Designing a minibinder against a Knr4/Smi1-like protein from Cardiobacterium valvarum

The surface covered by the binder is made largely of loops, with contributions from strands and helices, and it mixes aromatic side chains with charged ones. It belongs to a Knr4/Smi1-like domain-containing protein from Cardiobacterium valvarum, of which the sequence shown may be a single domain. All structures and outcomes here are computed predictions, and binding has not been measured.

Target sequence: MLNLTTLPIEYHEQDSRKQLYRATAAQIAACEEALHFHFENDYKNLLLQYGEGTIAYCIRTYSPEKIRREQSEWLARISEYWFWDDGADILSKAQVQASICLADTFNGDEIIYRDGHYYILPRDSETIYPVGDTFTTVADWLMTSGVIYEPIPANEWTFTPFTSKRDEEDA

Starting binder sequence, 73 residues: LSRYDRPEEEKKFTKEEKVRARTLIRKIIKELQKRYGGLMDGDDFGDLAIELSVYRSGMKIEKLEEILEELKQ

Computed backbone of the complex, before any changes:
């Protein structure tokens, strides 16, 4: 069973630092205040415990700073390039525009959060996937359902951090 | 162009072909992240995924397989 608190960490082989780029509680609070929402607990704990990086080499986790910095650009883009008319019974366009984009896949599937629920805006179809109420259910769905990716073997259920060059420049 | 574009040529491929192409791109990202993850941030990998999606848009499964095989050497 997937447990986001016990993901094995796979560092780059030549990474001498072997560190995580974890969010701080202050960065999380600033993002929540700026965007007027609260992170779901599994995702909040993932940011505090692991930070930005990838789960199973397919799910990209965003730092709080990336989420707050990029939200308005994301809203503008999906308003101009709207694809998900077949998902209207799941979320209307207005409801998607009231959502926060928290993460994505390297395929371009966007993981959004609204009022305690996670959804995926897929890159390759016009529907919207409801994927549960915790980030654990989101990750489990992506890694096991076969809808976007072939099921991912459990030995690849890992976390790999990104180098945080952007945070250093922003400091 | 961007990963947000939906080229007409993608419409002719089956769900199974698309899932296979996405899976190959994931495996390529895995190999790149293992080799270069300490040198690249998340935006760098995002840009790389955009470049790889050009091959998916053409549905170049054999090319994706070739790229993956070269990275495993």
């Amino acid at each position: 069973m997937l447990n986001l608190t016990t993901l094995p960490i796979e560092y780059h082989e030549q990474d001498s630092r072997k560190q995580l780029y974890r969010a701080t509680a202050a960065q999380i609070a600033a993002c929540e205040e700026a965007l007027h929402f609260h992170f779901e607990n599994d995702y909040k704990n993932l940011l505090l415990q692991y930070g930005e990086g990838t789960i199973a080499y397919c799910i990209r986790t965003y730092s709080p700073e990336k989420i707050r910095r990029e939200q308005s650009e994301w809203l503008a883009r999906i308003s101009e390039y709207w694809f998900w008319d077949d998902g209207a019974d799941i979320l209307s366009k207005a409801q998607v525009q009231a959502s926060i984009c928290l993460a994505d896949t390297f395929n371009g599937d966007e993981i959004i959060y609204r009022d305690g629920h996670y959804y995926i805006l897929p890159r390759d179809s016009e529907t919207i996937y409801p994927v549960g109420d915790t980030f654990t259910t989101v990750a489990d769905w992506l890694m096991t359902s076969g809808v976007i990716y072939e099921p991912i073997p459990a030995n690849e259920w890992t976390f790999t951090p990104f180098t945080s060059k952007r945070d250093e420049e922003d400091a | 162009l961007s990963r947000y574009d939906r080229p007409e040529e993608e419409k002719k491929f089956t769900k199974e072909e698309k899932v296979r192409a996405r899976t190959l791109i994931r495996k390529i990202i895995k190999e790149l992240q293992k080799r270069y993850g300490g040198l690249m941030d998340g935006d760098d990998f995002g840009d790389l995924a955009i470049e790889l999606s050009v091959y998916r848009s053409g549905m170049k499964i054999e090319k994706l397989e070739e790229i993956l095989e070269e990275l495993k050497q």

The binder meets the target mainly through its N-terminal loop and its second and third helices. Each variant is made from, and compared with, the incumbent, meaning the best design so far. Substitutions always refer to the binder.

1. D43->W, in helix 3, leaves predicted binding about unchanged. The aspartate forms salt bridges with target K66 and R166. The tryptophan instead hydrogen-bonds to target E52 and lies against R60, Y62, K66 and F162. Its new packing may simply offset the lost charge pairing, and the starting design remains the incumbent.

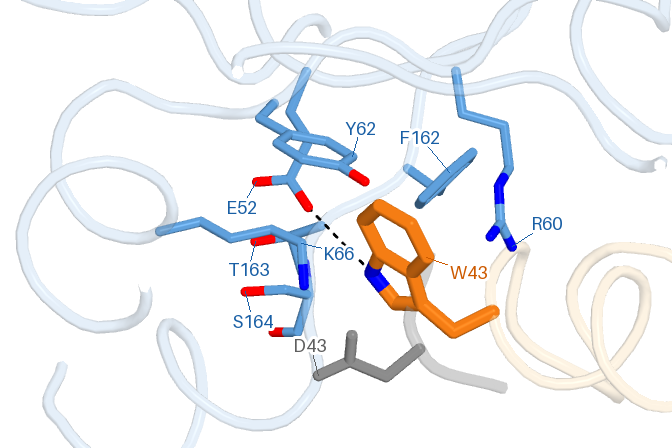
D43->W beside target E52, R60, Y62, K66 and F162, with the old side chain in gray, the new one in orange and target residues in blue. Throughout, dashed lines are the polar contacts of just the one model drawn; the discussion ignores those that don't recur across predictions.

2. With R56->D, also in helix 3, predicted affinity stays about level. The arginine hydrogen-bonds to target N107 but sits near the similarly charged target R123, whereas the aspartate makes no lasting contact. A favorable and an unfavorable interaction disappear together and perhaps cancel. The substitution is not kept.

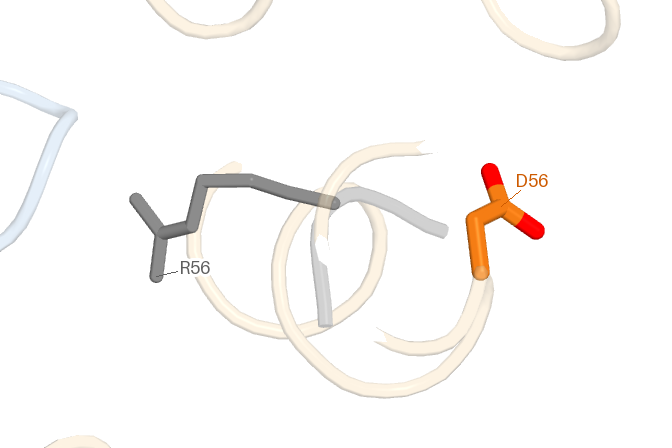
R56->D, with the old binder laid onto the new pose and no target residue near enough to be drawn.

3. Together, K27->Q in helix 2, G46->A in helix 3 and K72->E in helix 4 are predicted to boost binding. Positions 27 and 72 have no steady hold on the target before or after. G46 only grazes target R60 and F106, while the alanine rests its methyl group on F106. Alanine also suits a helix better than glycine, so this is a plausible source of the gain, but no substitution is tested alone. All three pass into the new incumbent.

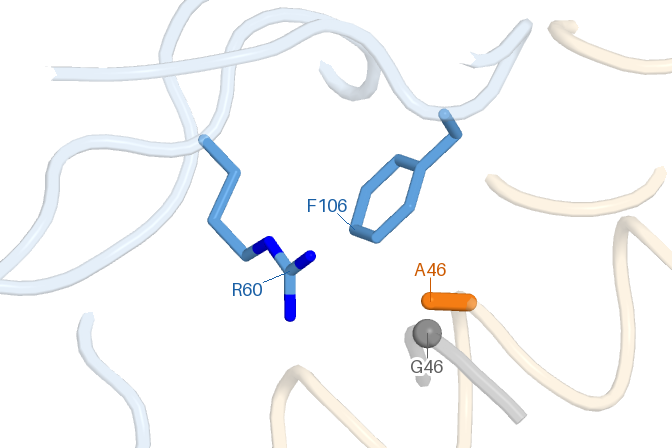
G46->A next to target R60 and F106.

4. L39->Y, in helix 2, makes no appreciable difference to predicted binding. The leucine brushes target K165, and the tyrosine brushes target Q14. Neither is well seated, which probably leaves the larger ring little to contribute. The incumbent keeps L39.

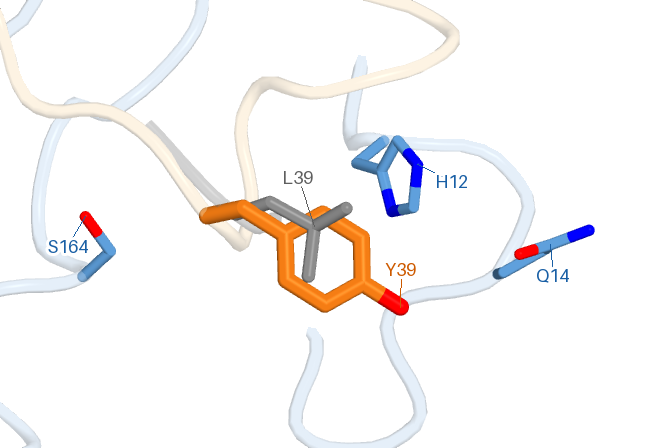
L39->Y near target H12, Q14 and S164.

5. K34->R, in helix 2, is about equal to the incumbent by the score. Both residues form a backbone-to-backbone hydrogen bond with target E13, and the arginine adds a salt bridge to it. Such a pair may be worth little if water can solvate both charges just as well. The lysine stays.

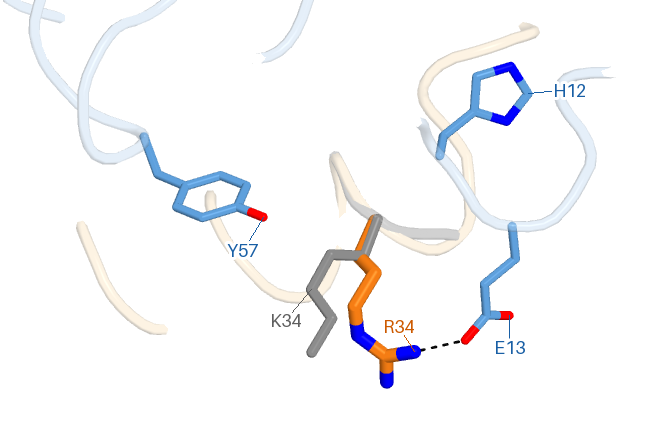
R34 and the K34 it replaces, beside target H12, E13 and Y57.

6. For R6->T, in the N-terminal loop, predicted binding is essentially unchanged. The arginine lies against target F83 and R123, hydrogen-bonds to the backbone of P122, R123 and S125, and forms a salt bridge with E126. Threonine keeps none of this. However, binder Y4 gains packing on target F83 and W84 and a hydrogen bond to E110, so the loop may be compensating. The incumbent retains R6.

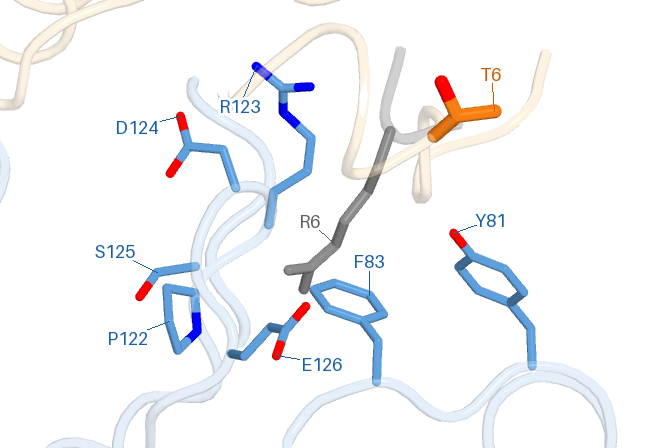
R6->T beside target Y81, F83 and the loop from P122 to E126.

7. Predicted affinity rises with S57->A, in helix 3. The serine has no stable target contact, and the alanine only skims target R123. Farther away, binder R3 gains a hydrogen bond to the backbone of target G108 and a salt bridge with E110, while binder Y4 settles against target Y81. The benefit may be indirect, with alanine steadying the helix or letting the loop sit better. This variant becomes the incumbent.

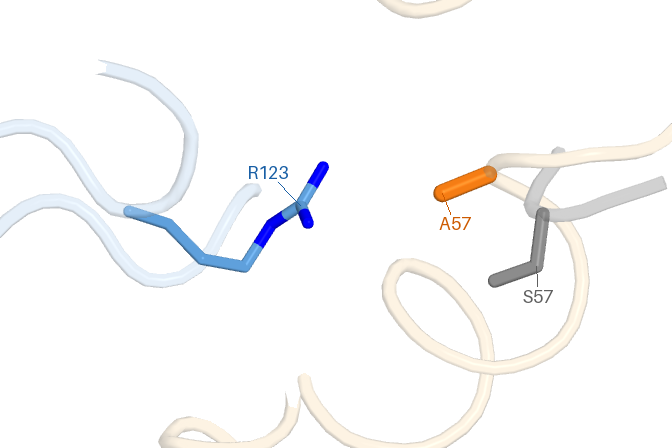
S57->A next to target R123.

8. F45->Y, in helix 3, is predicted to diminish binding sharply. The phenylalanine makes only glancing contact with target F106, and the tyrosine packs against it, so the local contacts do not explain the result. Elsewhere, binder R3 loses its salt bridge with target D104 and binder Y4 its hydrogen bond to target E110. The added hydroxyl may be hard to accommodate without shifting the binder. F45 is retained.

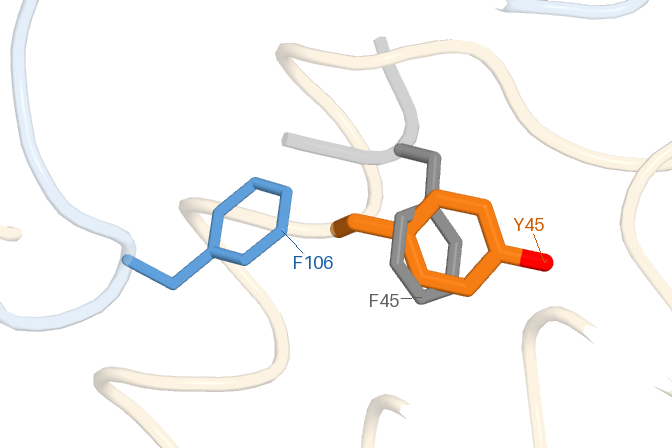
F45->Y alongside target F106.

9. After G42->M, in helix 3, predicted affinity is much the same. Glycine hardly reaches target F162 and T163. Methionine packs against both, as well as E52, G53 and R60, and makes a backbone hydrogen bond with T163. Meanwhile, binder R26 loses its hydrogen bond to the backbone of target A56, so filling this space may carry a cost elsewhere. The incumbent stands.

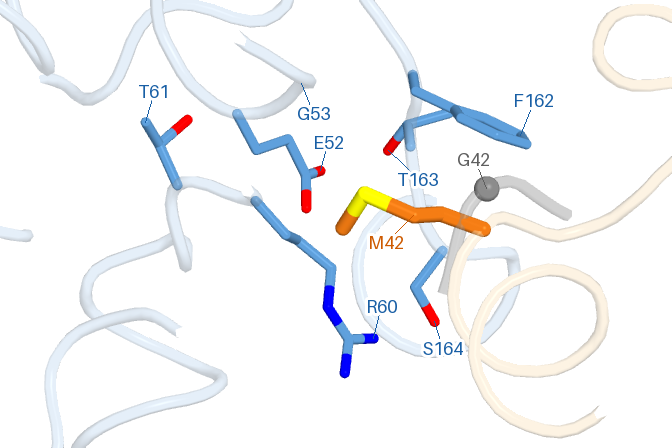
G42->M among target E52, G53, R60, F162 and T163.

10. With V19->I, R26->Y and I29->V combined in helix 2, predicted affinity falls steeply. I19 keeps the valine's packing on target Y149 and E150 and adds V147. Y26 preserves the arginine's hydrogen bond to the backbone of target A56 and its packing on C58, Y149 and I152, and adds Y57, but it cannot form the salt bridge with E156. The shorter V29 loses touch with target F106. Either loss could matter, and this variant cannot separate them. None of the three is carried forward.

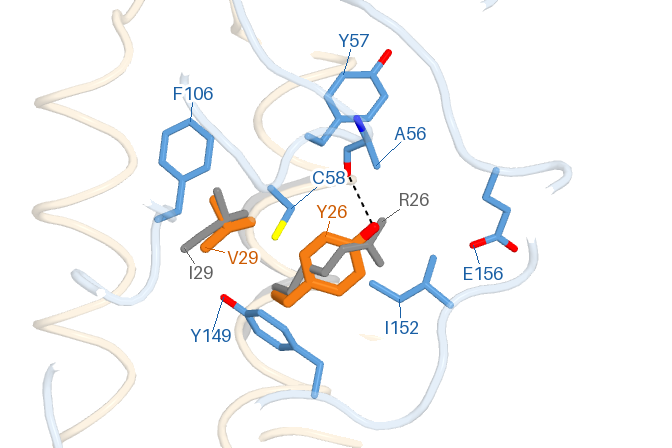
R26->Y and I29->V with target A56, Y57, C58, F106, Y149, I152 and E156.

11. R26->L on its own is far inferior by the score. Leucine still lies against target C58 and Y149, but it gives up the packing on I152, the hydrogen bond to A56 and the salt bridge with E156. Arginine appears to do two jobs here, packing with its hydrocarbon stem and bonding through its charged tip, and leucine can imitate only the stem. The incumbent keeps R26.

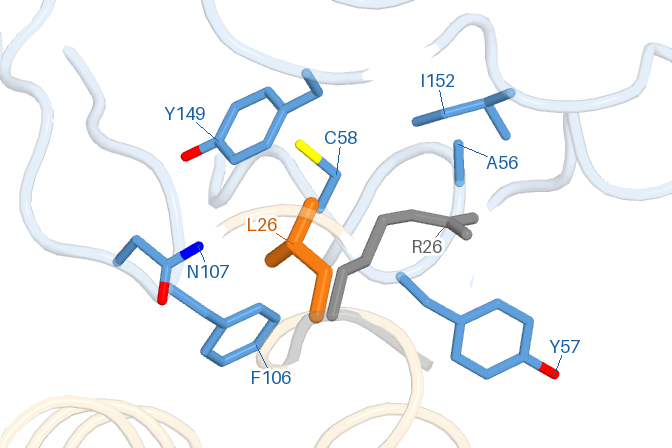
R26->L near target A56, C58, Y149 and I152.

12. Predicted binding is greatly reduced by R26->V. Like leucine, valine touches target C58 and Y149 and loses the arginine's other partners. Tyrosine, leucine and valine differ in size and shape, yet all lack the salt bridge to target E156, which suggests that a long, positively charged side chain is what this site needs. Again R26 stays.

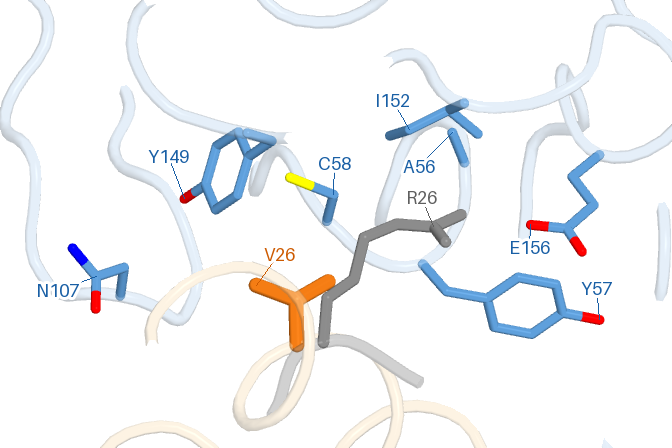
R26->V near target A56, C58, Y149, I152 and E156.

13. I50->D, in helix 3, gives lower predicted affinity. The isoleucine packs on target F106 and G108, and the aspartate exchanges this for a salt bridge with target R123. Binder E10 loses its own salt bridge to R123, so one charge pair may merely replace another while the nonpolar cover over F106 is lost. The substitution is dropped.

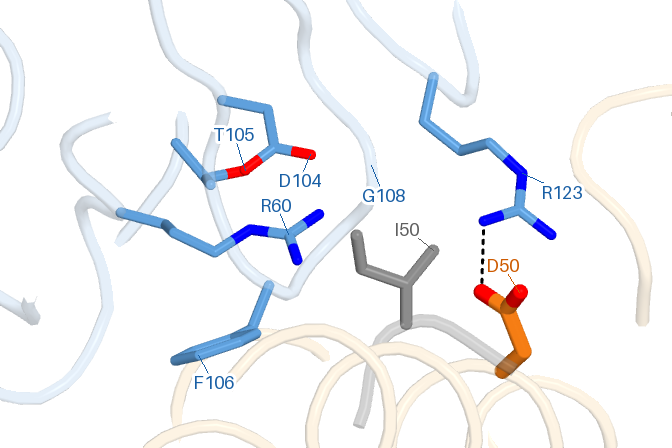
I50->D beside target D104, F106, G108 and R123.

14. Q33->M, in helix 2, is inferior to the incumbent by the score. The glutamine packs against target T54 and hydrogen-bonds to it. Methionine loses that bond but spreads over target H12, T54, Y57, F106 and F162, with a backbone hydrogen bond to H12. The lost bond is a doubtful explanation, since variant 1 also loses it without penalty. Binder Y4 lets go of target Y81, F83 and E110, which may matter more. Q33 is kept.

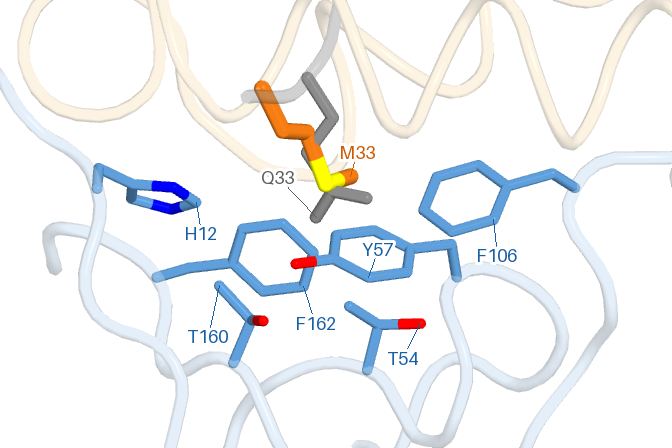
Q33->M among target H12, T54, Y57, F106 and F162.

15. With A21->K, in helix 2, predicted binding is improved. Neither residue engages the target steadily, so there is no direct explanation. Binder R3 gains packing on target D104 and R123, and binder Y4 on target I78, although the hydrogen bonds from binder Q33 to target T54 and from binder K34 to target E13 are lost. A better-seated loop may be responsible. This variant takes over as the incumbent.

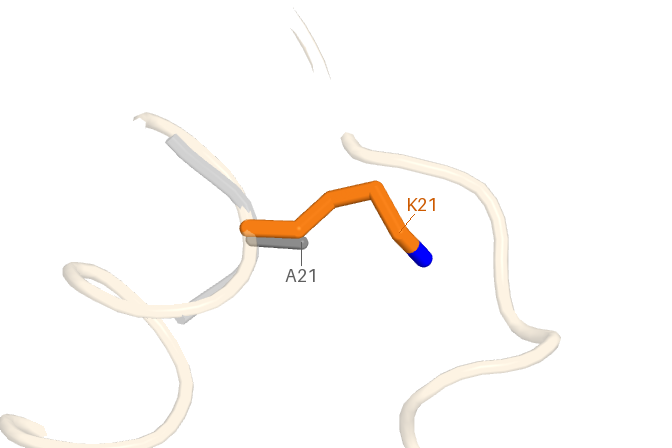
A21->K, with no target residue close enough to be drawn.

The best design overall is variant 15, which carries A21->K, K27->Q, G46->A, S57->A and K72->E. Its predicted affinity is much higher than that of the starting design, and its interface is modelled with confidence.

Final binder sequence: LSRYDRPEEEKKFTKEEKVRKRTLIRQIIKELQKRYGGLMDGDDFADLAIELSVYRAGMKIEKLEEILEELEQ

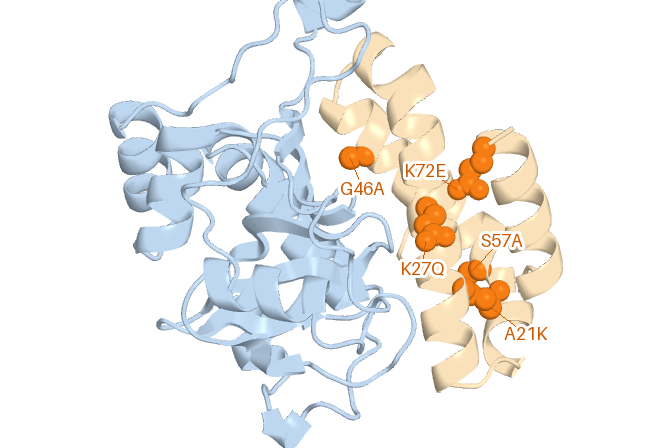
The final complex, with the target in pale blue, the binder in pale orange and the side chains that differ from the start as orange spheres.

The predictions favor, above all, arginine at binder position 26, lying along target C58, Y149 and I152 and pairing with E156. They also favor nonpolar cover for target F106, supplied by binder I29, A46, A49 and I50, with phenylalanine retained at 45. Binder R20, R22 and K30 meet target E150, D124 and E156, although their individual worth is untested. In the binder's loop, R3 pairs with target D104 and E110 while Y4 lies against Y81 and F83. Gains in this loop's contacts accompany alanine at 57 and lysine at 21, both of which make little or no contact themselves.

The predictions argue against uncharged replacements at 26, tyrosine at 45, aspartate at 50 and methionine at 33. Binder positions 6, 34, 39, 42, 43 and 56 tolerate the substitutions tried, but extra bulk at 39, 42 or 43 brings no predicted gain. What the modelled target favors is a binder that keeps the arginine anchor and the packing around F106 while leaving the N-terminal loop well seated.